Designing a nanobody against a CoA-binding domain protein

The target is a CoA-binding domain-containing protein from Bacteroidota, and the sequence shown may be just one domain of it. The site spans two helical stretches and neighbouring loops, where acidic and polar groups lie beside hydrophobic ones. All structures and binding effects described here are computed, and none is measured.

Target sequence: MSKKTLVLGASLKAERYSNIVIHRLRKYNVETVAIGLRPGTIDDVAIDTDLVPYEDVDTVTLYLNPQRQEPYYEYILSLNPNRVIFNPGTENPTFYKKLQNDGVEVEVACTLVMLGTKQY

Starting nanobody: QVQLVESGGGLVQPGGSLRLSCAASGIIFSTDTMGWYRQAPGKQRELVARSSGSGRTIYADSVKGRFTISRDNDKSTVYLQMNSLKPEDTAVYYCNIRGFDTEEKRLLRSWGQGTQVTVSS

Modelled complex:
């Protein structure tokens, strides 16, 4: 089953992990949508700058620090994902509890490592 | 404002079945998420099952394989078929509808009044 993924905190800067992860997701044919501060395109993925109500998002992978996550709590819940991945530097135990109470799997892991080791 | 009324609760023996219904009055959108939560005495309300507008379902681990959520958008109704009931399923079951307000960027939630399910020999 495809694990349609939202990259939240996407960057057009090629050296940023949130950019690299979009290329890697698309290399593995994962359907990918992205939200970031600046509009643009990475591979074949457009960066949206607003809270688009995407359908059928399986996974949200976070590239935002805990403080920047707060305005997104309710939006992320509204997407009804199966899991949310907290990449290094994004760990947020307060948000873990909200997600777990809503039946959402919390993974504290590097998305790039998960993709590279076939654990995605 | 949407009003939700649950029905179908009751007393049942272990291993039995019940079907809960939740009828919405007012306008609901096919894109809204509909779901069931439950609360046992002294415990926090917990997810049982939810169905997204596109039909994607999520179940609590404790009910997977035993409970099935379904929805009839034409009747503005969501159902919970509960099979192989256990005493641990005893709780008040609440229906919930939630949408996302893109202008205010927040969840809009409506809750029903609850229906009691008791599983006891």
């Amino acid at each position: 089953m495809s694990k349609k993924t939202l990259v939240l905190g996407a960057s057009l800067k090629a050296e940023r992990y949130s950019n690299i992860v979009i290329h890697r997701l698309r290399k593995y044919n994962v359907e990918t949508v992205a939200i970031g501060l600046r509009p643009g395109t990475i591979d074949d993925v457009a960066i949206d700058t607003d809270l688009v109500p995407y359908e059928d998002v399986d996974t949200v992978t976070l590239y935002l620090n805990p403080q920047r996550q707060e305005p997104y709590y309710e939006y992320i819940l509204s997407l009804n994902p199966n899991r949310v991945i907290f990449n290094p530097g994004t760990e947020n135990p307060t948000f873990y509890k909200k997600l777990q109470n809503d039946g959402v799997e919390v993974e504290v892991a590097c998305t790039l490592v998960m993709l590279g080791t076939k654990q995605y | 404002q949407v009003q939700l009324v649950e029905s179908g609760g009751g007393l049942v023996q272990p291993g039995g079945s019940l079907r809960l219904s939740c009828a919405a009055s007012g306008i609901i959108f096919s894109t809204d998420t509909m779901g069931w939560y439950r609360q046992a005495p002294g415990k926090q309300r917990e997810l049982v099952a939810r169905s997204s507008g596109s039909g994607r379902t999520i179940y609590a681990d404790s009910v997977k394989g035993r409970f099935t959520i379904s929805r009839d958008n034409d009747k503005s109704t969501v159902y919970l078929q509960m099979n192989s009931l256990k005493p641990e399923d005893t709780a008040v079951y609440y229906c919930n509808i939630r949408g996302f307000d893109t202008e205010e960027k927040r969840l809009l939630r409506s809750w029903g009044q609850g229906t009691q399910v008791t599983v006891s020999s």

Numbering is sequential along each chain rather than by an antibody scheme. Target residues are marked as such, and all others belong to the binder.

The starting design is the first lead. Its Thr33, Arg50 and Arg98 hydrogen-bond to target Asn80, while Tyr37, Arg50 and Arg98 engage target Asp102. In CDR3, Phe100 and Leu107 rest against the helix carrying target Glu74 and Ser78.

1. What happens when Asp101 to Trp and Glu104 to Asn are made in CDR3? Result: The modelled interface deteriorates. Neither original residue holds a steady contact, and the variant cannot be placed confidently, so contacts do not explain the decline.

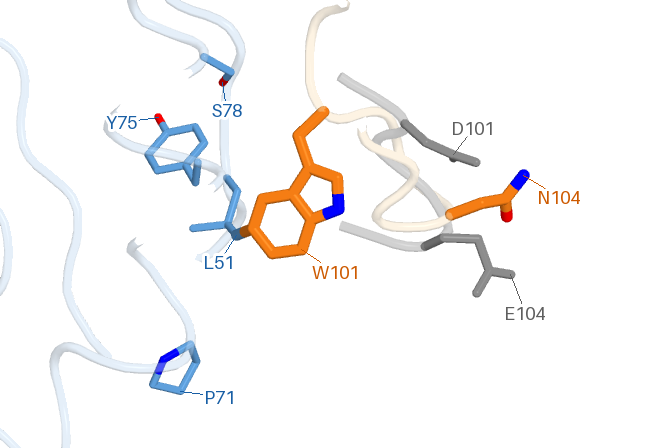
Asp101 to Trp and Glu104 to Asn near target Leu51, Tyr75 and Ser78, with old side chains gray, new ones orange and target residues blue. These views use one predicted model apiece and draw its polar contacts as dashes; the text follows the consensus of the predictions, so the two can differ.

2. How does Arg56 to Asn in CDR2 fare with Arg98 to Val in CDR3? Result: The design is predicted to bind much more weakly, with no reliable pose. In the lead, Arg56 forms a salt bridge with target Asp58, and Arg98 forms one with target Asp102 while hydrogen-bonding to target Asn80 and the Leu77 backbone. Losing these positive charges plausibly hurts on an acidic surface.

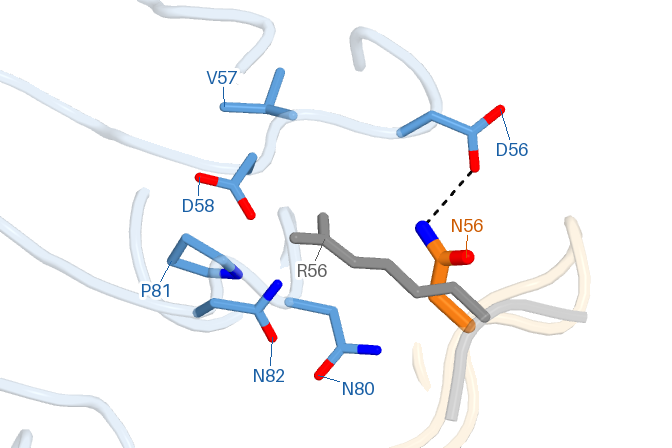
Arg56 to Asn beside target Asp56, Asp58 and Asn82.

3. What follows from Ile58 to Arg in CDR2 and Arg109 to Glu in CDR3? Result: The modelled interface improves greatly, and this design becomes the current lead. Ile58 only grazes the target, whereas Arg58 hydrogen-bonds to target Asn80 and the backbones of Pro81 and Asp102, as Arg50 gives up its bonds in that area. Glu109 loses a faint contact with target Glu74. Arginine's reach and multiple donors probably explain the gain, though neither mutation is tested alone.

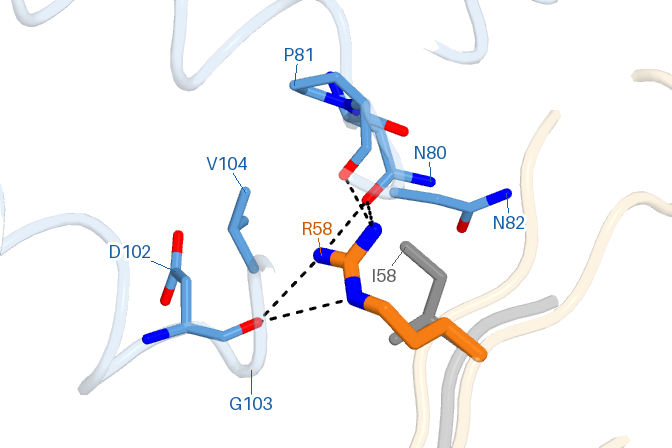
Ile58 to Arg among target Asn80, Pro81 and Asp102.

4. What is the effect of Arg58 to Tyr with Phe100 to Ser in CDR3? Result: The pair is predicted to impair binding severely, leaving the pose uncertain. Tyrosine cannot reproduce the several hydrogen bonds of Arg58, and serine lacks the ring that Phe100 sets against target Leu51, Glu74, Tyr75 and Ser78. Either loss could be responsible.

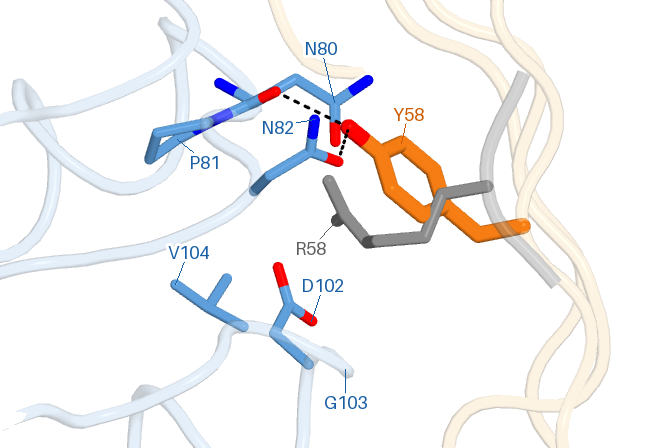
Arg58 to Tyr near target Asn80, Pro81 and Asp102.

5. How do Thr31 to Lys in CDR1 and Arg56 to Thr compare with the current lead? Result: Predicted binding is about the same, and neither is kept. Lys31 loses threonine's contact with target Glu55. Thr56 replaces arginine's salt bridge to target Asp56 with a hydrogen bond and drops its other contacts. Thr33 and Arg50 gain bonds to target Asn80 while Arg58 loses two bonds, so the changes may offset each other.

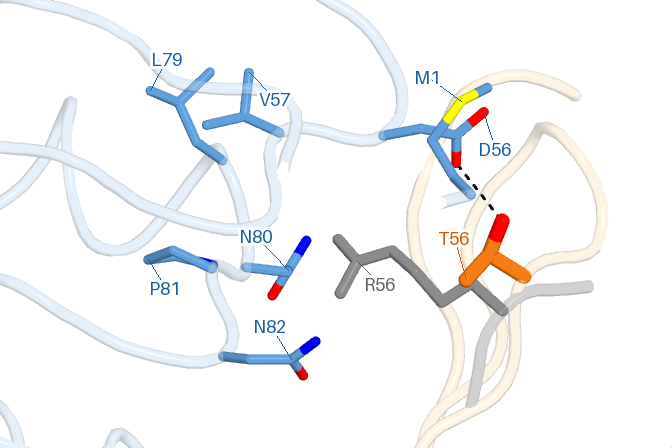
Arg56 to Thr beside target Asp56, Asn80 and Asn82.

6. What do Thr31 to Arg and Thr33 to Ser do in CDR1? Result: They are predicted to improve binding, and both join the current lead, alongside Arg58 and Glu109. Arg31 only brushes target Glu55, but Ser33 hydrogen-bonds to target Asn80, where threonine simply rested. Arg58 trades its bond to that asparagine for a salt bridge with target Asp102. The smaller serine may let these polar groups settle better, although the credit cannot be divided.

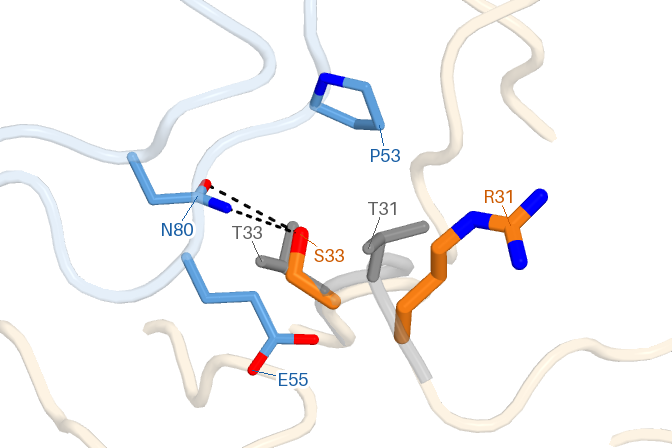
Thr31 to Arg and Thr33 to Ser with target Pro53, Glu55 and Asn80.

7. What comes of Asp32 to Asn in CDR1 with Asp101 to Trp? Result: The modelled interface deteriorates sharply. Neither position has a steady contact before or after, suggesting an indirect effect. Arg58 swaps its salt bridge for hydrogen bonds, Phe100 leaves target Glu74, and Lys105 leaves target Leu51.

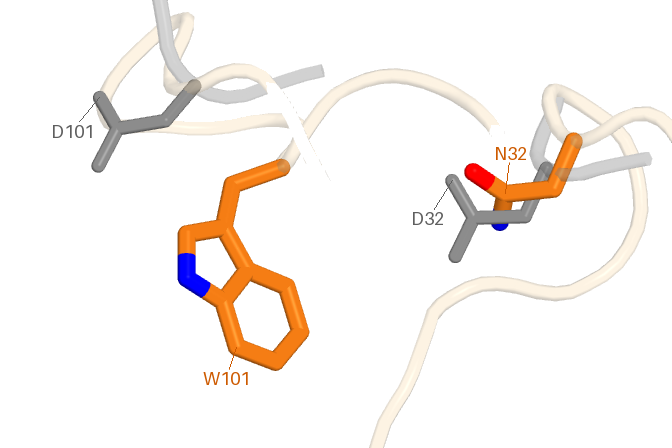
Asp32 to Asn and Asp101 to Trp, with no target residue close enough to draw.

8. What about Glu103 to Gly and Glu104 to Asn in CDR3? Result: The modelled interface is essentially unchanged, and the current lead stays. Both positions lack steady target contacts either way, which may be why these charges are dispensable.

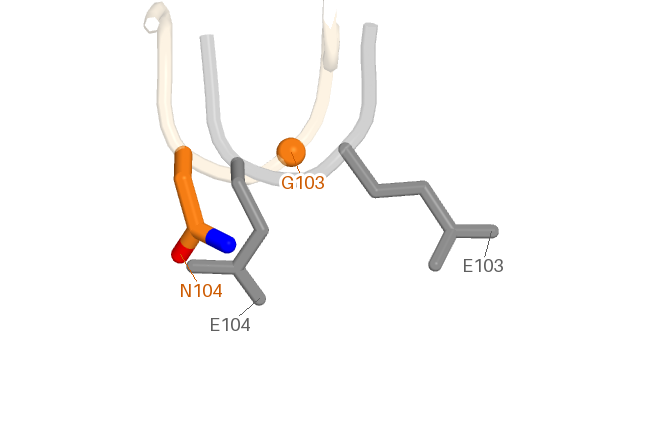
Glu103 to Gly and Glu104 to Asn, with no target residue near enough to show.

9. How does Asp101 to Trp behave with Leu108 to Gly, also in CDR3? Result: Much weaker binding is predicted. Unlike aspartate, Trp101 lies against target Leu51 and Tyr75, but Phe100 loses both, along with target Glu74, and shifts to target Pro53. The two rings appear to compete for one patch. Position 108 has no steady contact, though glycine could loosen the loop.

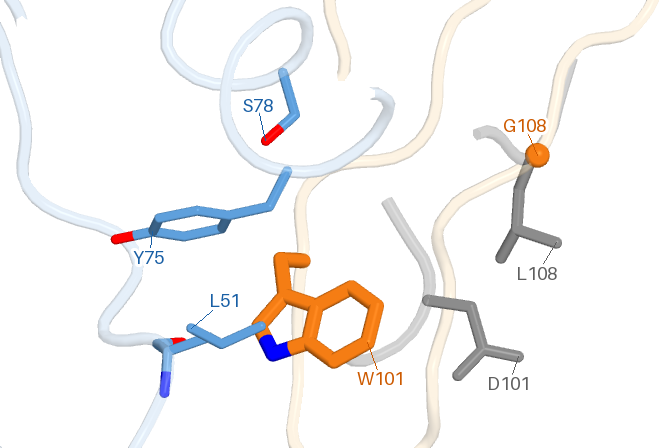
Asp101 to Trp and Leu108 to Gly near target Leu51, Tyr75 and Ser78, with the old binder laid onto the new pose.

10. What do Asp101 to Trp and Glu104 to Asn do on the current lead? Result: The modelled interface deteriorates badly. Trp101 again occupies target Leu51 and Tyr75, Phe100 loses target Leu51 and Glu74, and Lys105 also leaves that leucine. Asn104 makes no steady contact and is tolerated in design 8, so tryptophan is the likely cause.

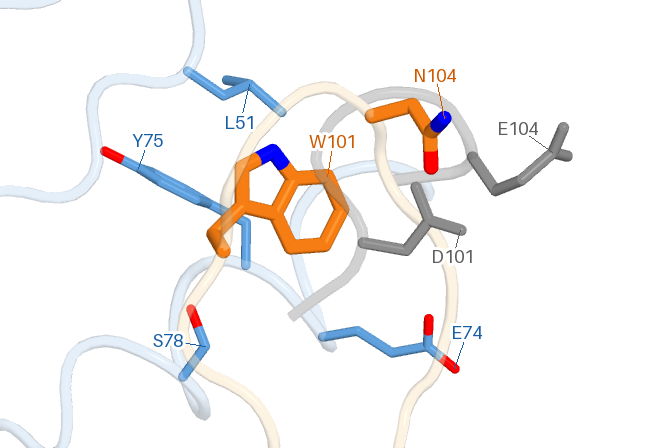
Asp101 to Trp and Glu104 to Asn near target Leu51, Glu74 and Tyr75, with the old binder laid onto the new pose.

11. What happens with Arg98 to Met and Phe100 to Gln? Result: The design is predicted to bind far more weakly, and its placement is unreliable. Methionine cannot form the salt bridge with target Asp102, and polar glutamine is probably a poor substitute for a ring against target Leu51 and Tyr75.

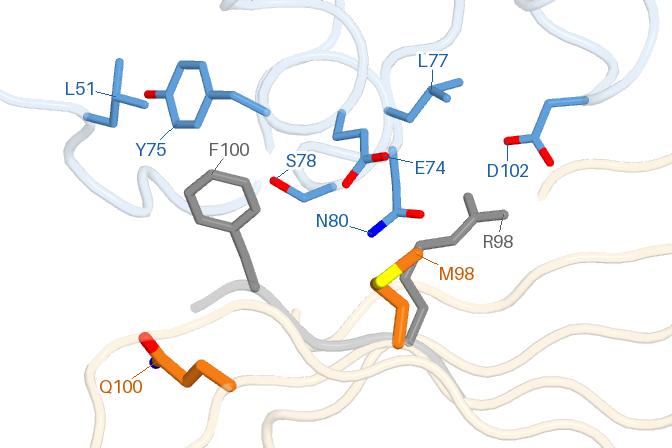
Arg98 to Met and Phe100 to Gln near target Leu51, Tyr75 and Asp102, with the variant laid onto the earlier design's pose.

12. How does CDR3 respond to Arg106 to Ser and Leu107 to Phe? Result: These mutations are predicted to impair binding greatly. Ser106 gives up only a marginal contact with target Glu74. Phe107 still touches target Glu74 and Ser78, but loses leucine's backbone hydrogen bond to the former and its packing against target Leu77. Ser33 and Phe100 lose contacts too, suggesting that the larger ring disturbs the fit.

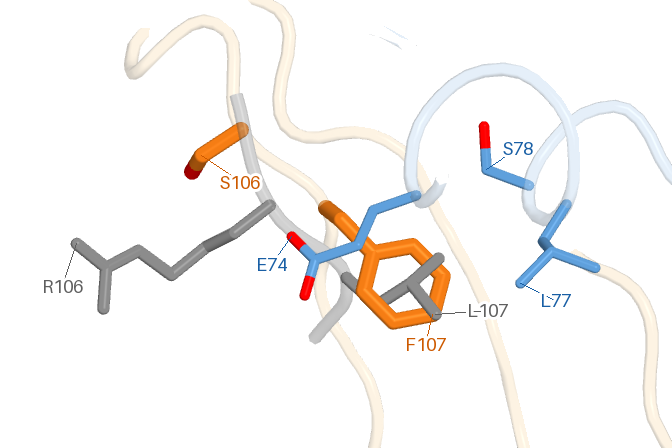
Arg106 to Ser and Leu107 to Phe beside target Glu74, Leu77 and Ser78.

13. What is the outcome of Ser33 to Met with Phe100 to Tyr? Result: The design is predicted to bind more weakly. Met33 packs against target Ser78 and Asn80 but lacks serine's hydrogen bond. Tyr100 keeps the helix contacts yet loses target Leu51, and Arg50 takes over the salt bridge from Arg58. Retaining a ring may limit the damage.

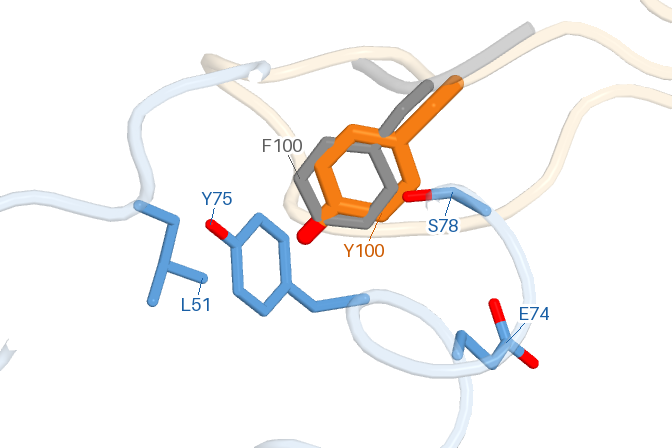
Phe100 to Tyr among target Leu51, Glu74, Tyr75 and Ser78.

14. What follows from Arg56 to Ser and Arg106 to Leu? Result: The modelled interface deteriorates markedly. Both arginines make only glancing contacts in the current lead. Ser56 gains a hydrogen bond to target Asp56, Leu106 still skims target Glu74, and Leu107 loses target Leu77. These small shifts hardly explain the drop, although reduced positive charge may contribute.

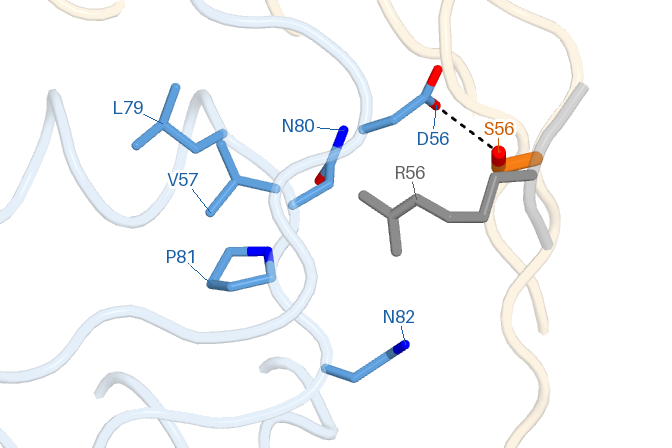
Arg56 to Ser beside target Asp56, Val57 and Asn82.

15. How do Arg50 to Asn and Arg56 to Thr fare together in CDR2? Result: A large loss of binding is predicted. Position 50 remains at the fringe of target Asn80 and Thr56 hydrogen-bonds to target Asp56, but Arg58 loses its salt bridge. Since Thr56 is tolerated on an earlier lead in design 5, Arg50 may have a supporting role.

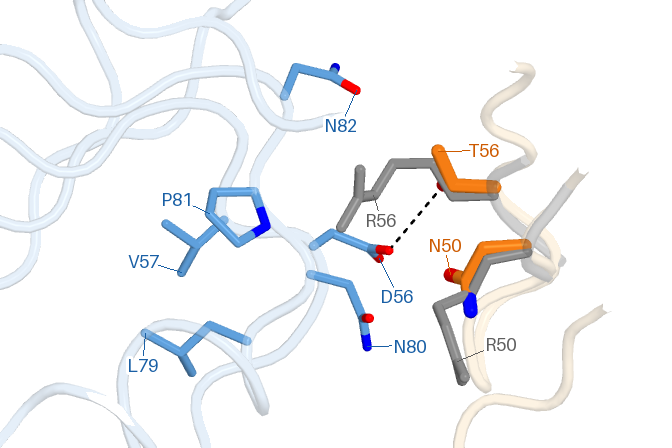
Arg50 to Asn and Arg56 to Thr near target Asp56, Asn80 and Asn82.

16. What is the effect of Arg98 to Ser with Arg106 to Lys? Result: Predicted binding is much weaker, and no dependable pose emerges. Lysine preserves the charge at a peripheral position, whereas serine has neither the charge nor the reach to pair with target Asp102, making it the likelier cause.

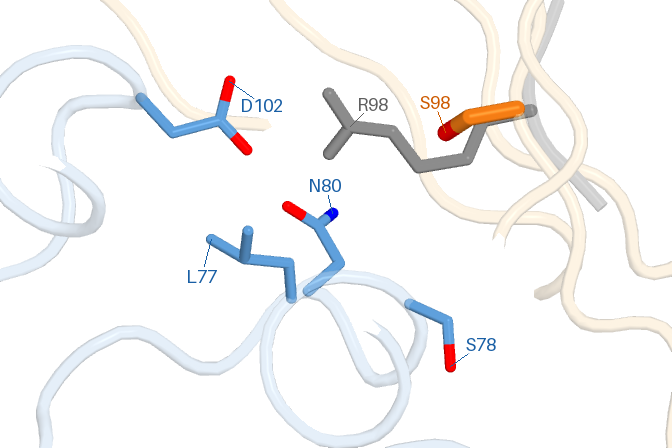
Arg98 to Ser near target Leu77, Asn80 and Asp102.

17. What happens when Arg56 to Ile accompanies Arg98 to Ser? Result: The modelled interface deteriorates steeply, and the pose is again uncertain. Arg56 has little contact to lose, while Arg98 supplies a salt bridge. Every design replacing Arg98 fares far worse, which points to that residue, though it never changes alone.

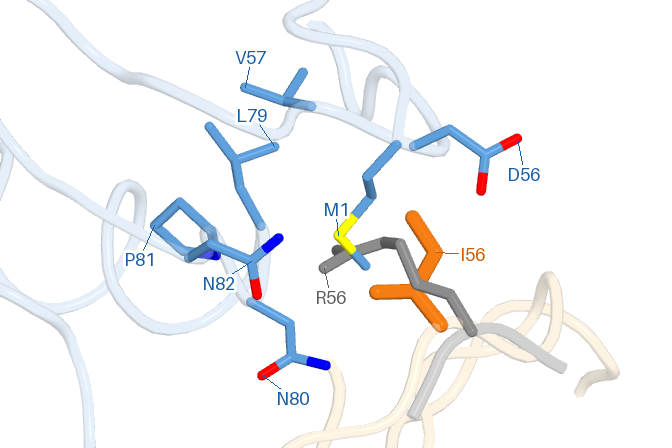
Arg56 to Ile beside target Asp56, Val57 and Asn82.

18. What do Arg58 to Tyr and Leu107 to His do together? Result: They are predicted to impair binding heavily, and the binder cannot be positioned with confidence. Tyrosine removes a salt bridge with target Asp102, and polar histidine probably suits target Leu77 less well than leucine does.

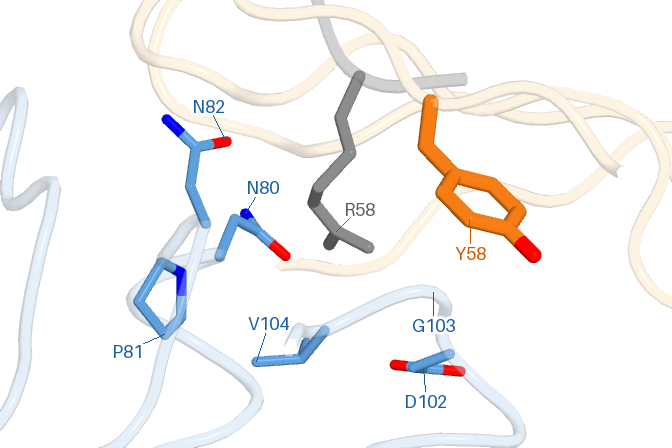
Arg58 to Tyr among target Pro81, Asp102 and Gly103.

The best overall is design 6, carrying Thr31 to Arg, Thr33 to Ser, Ile58 to Arg and Arg109 to Glu. It is predicted to bind much more tightly than the start, with moderate confidence in the modelled interface.

Final nanobody: QVQLVESGGGLVQPGGSLRLSCAASGIIFSRDSMGWYRQAPGKQRELVARSSGSGRTRYADSVKGRFTISRDNDKSTVYLQMNSLKPEDTAVYYCNIRGFDTEEKRLLESWGQGTQVTVSS

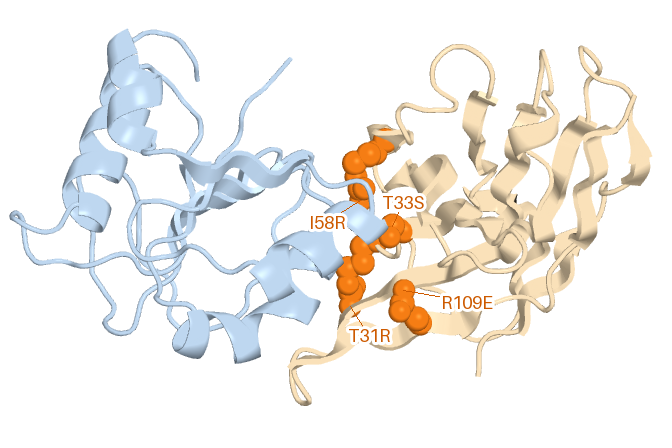
The final complex, with the target pale blue, the binder pale orange and side chains that differ from the start as orange spheres.

The predictions favor arginines at binder positions 58 and 98 to pair with target Asp102, and a small hydrogen-bonding residue at 33 facing target Asn80. They favor phenylalanine at 100 against target Leu51 and Tyr75, and leucine at 107 along target Glu74, Leu77 and Ser78. Framework residues complete the modelled interface, with Tyr37 and Leu47 at target Asp102 and Gln44 and Leu47 at target Asn101.

Because mutations come in pairs, these individual preferences are inferences. Positions 103 and 104 appear tolerant, but the predictions disfavor tryptophan at 101, rings at 58 or 107, and non-aromatic polar residues at 100. They also suggest caution in removing arginines around this acidic site, even those that scarcely touch it.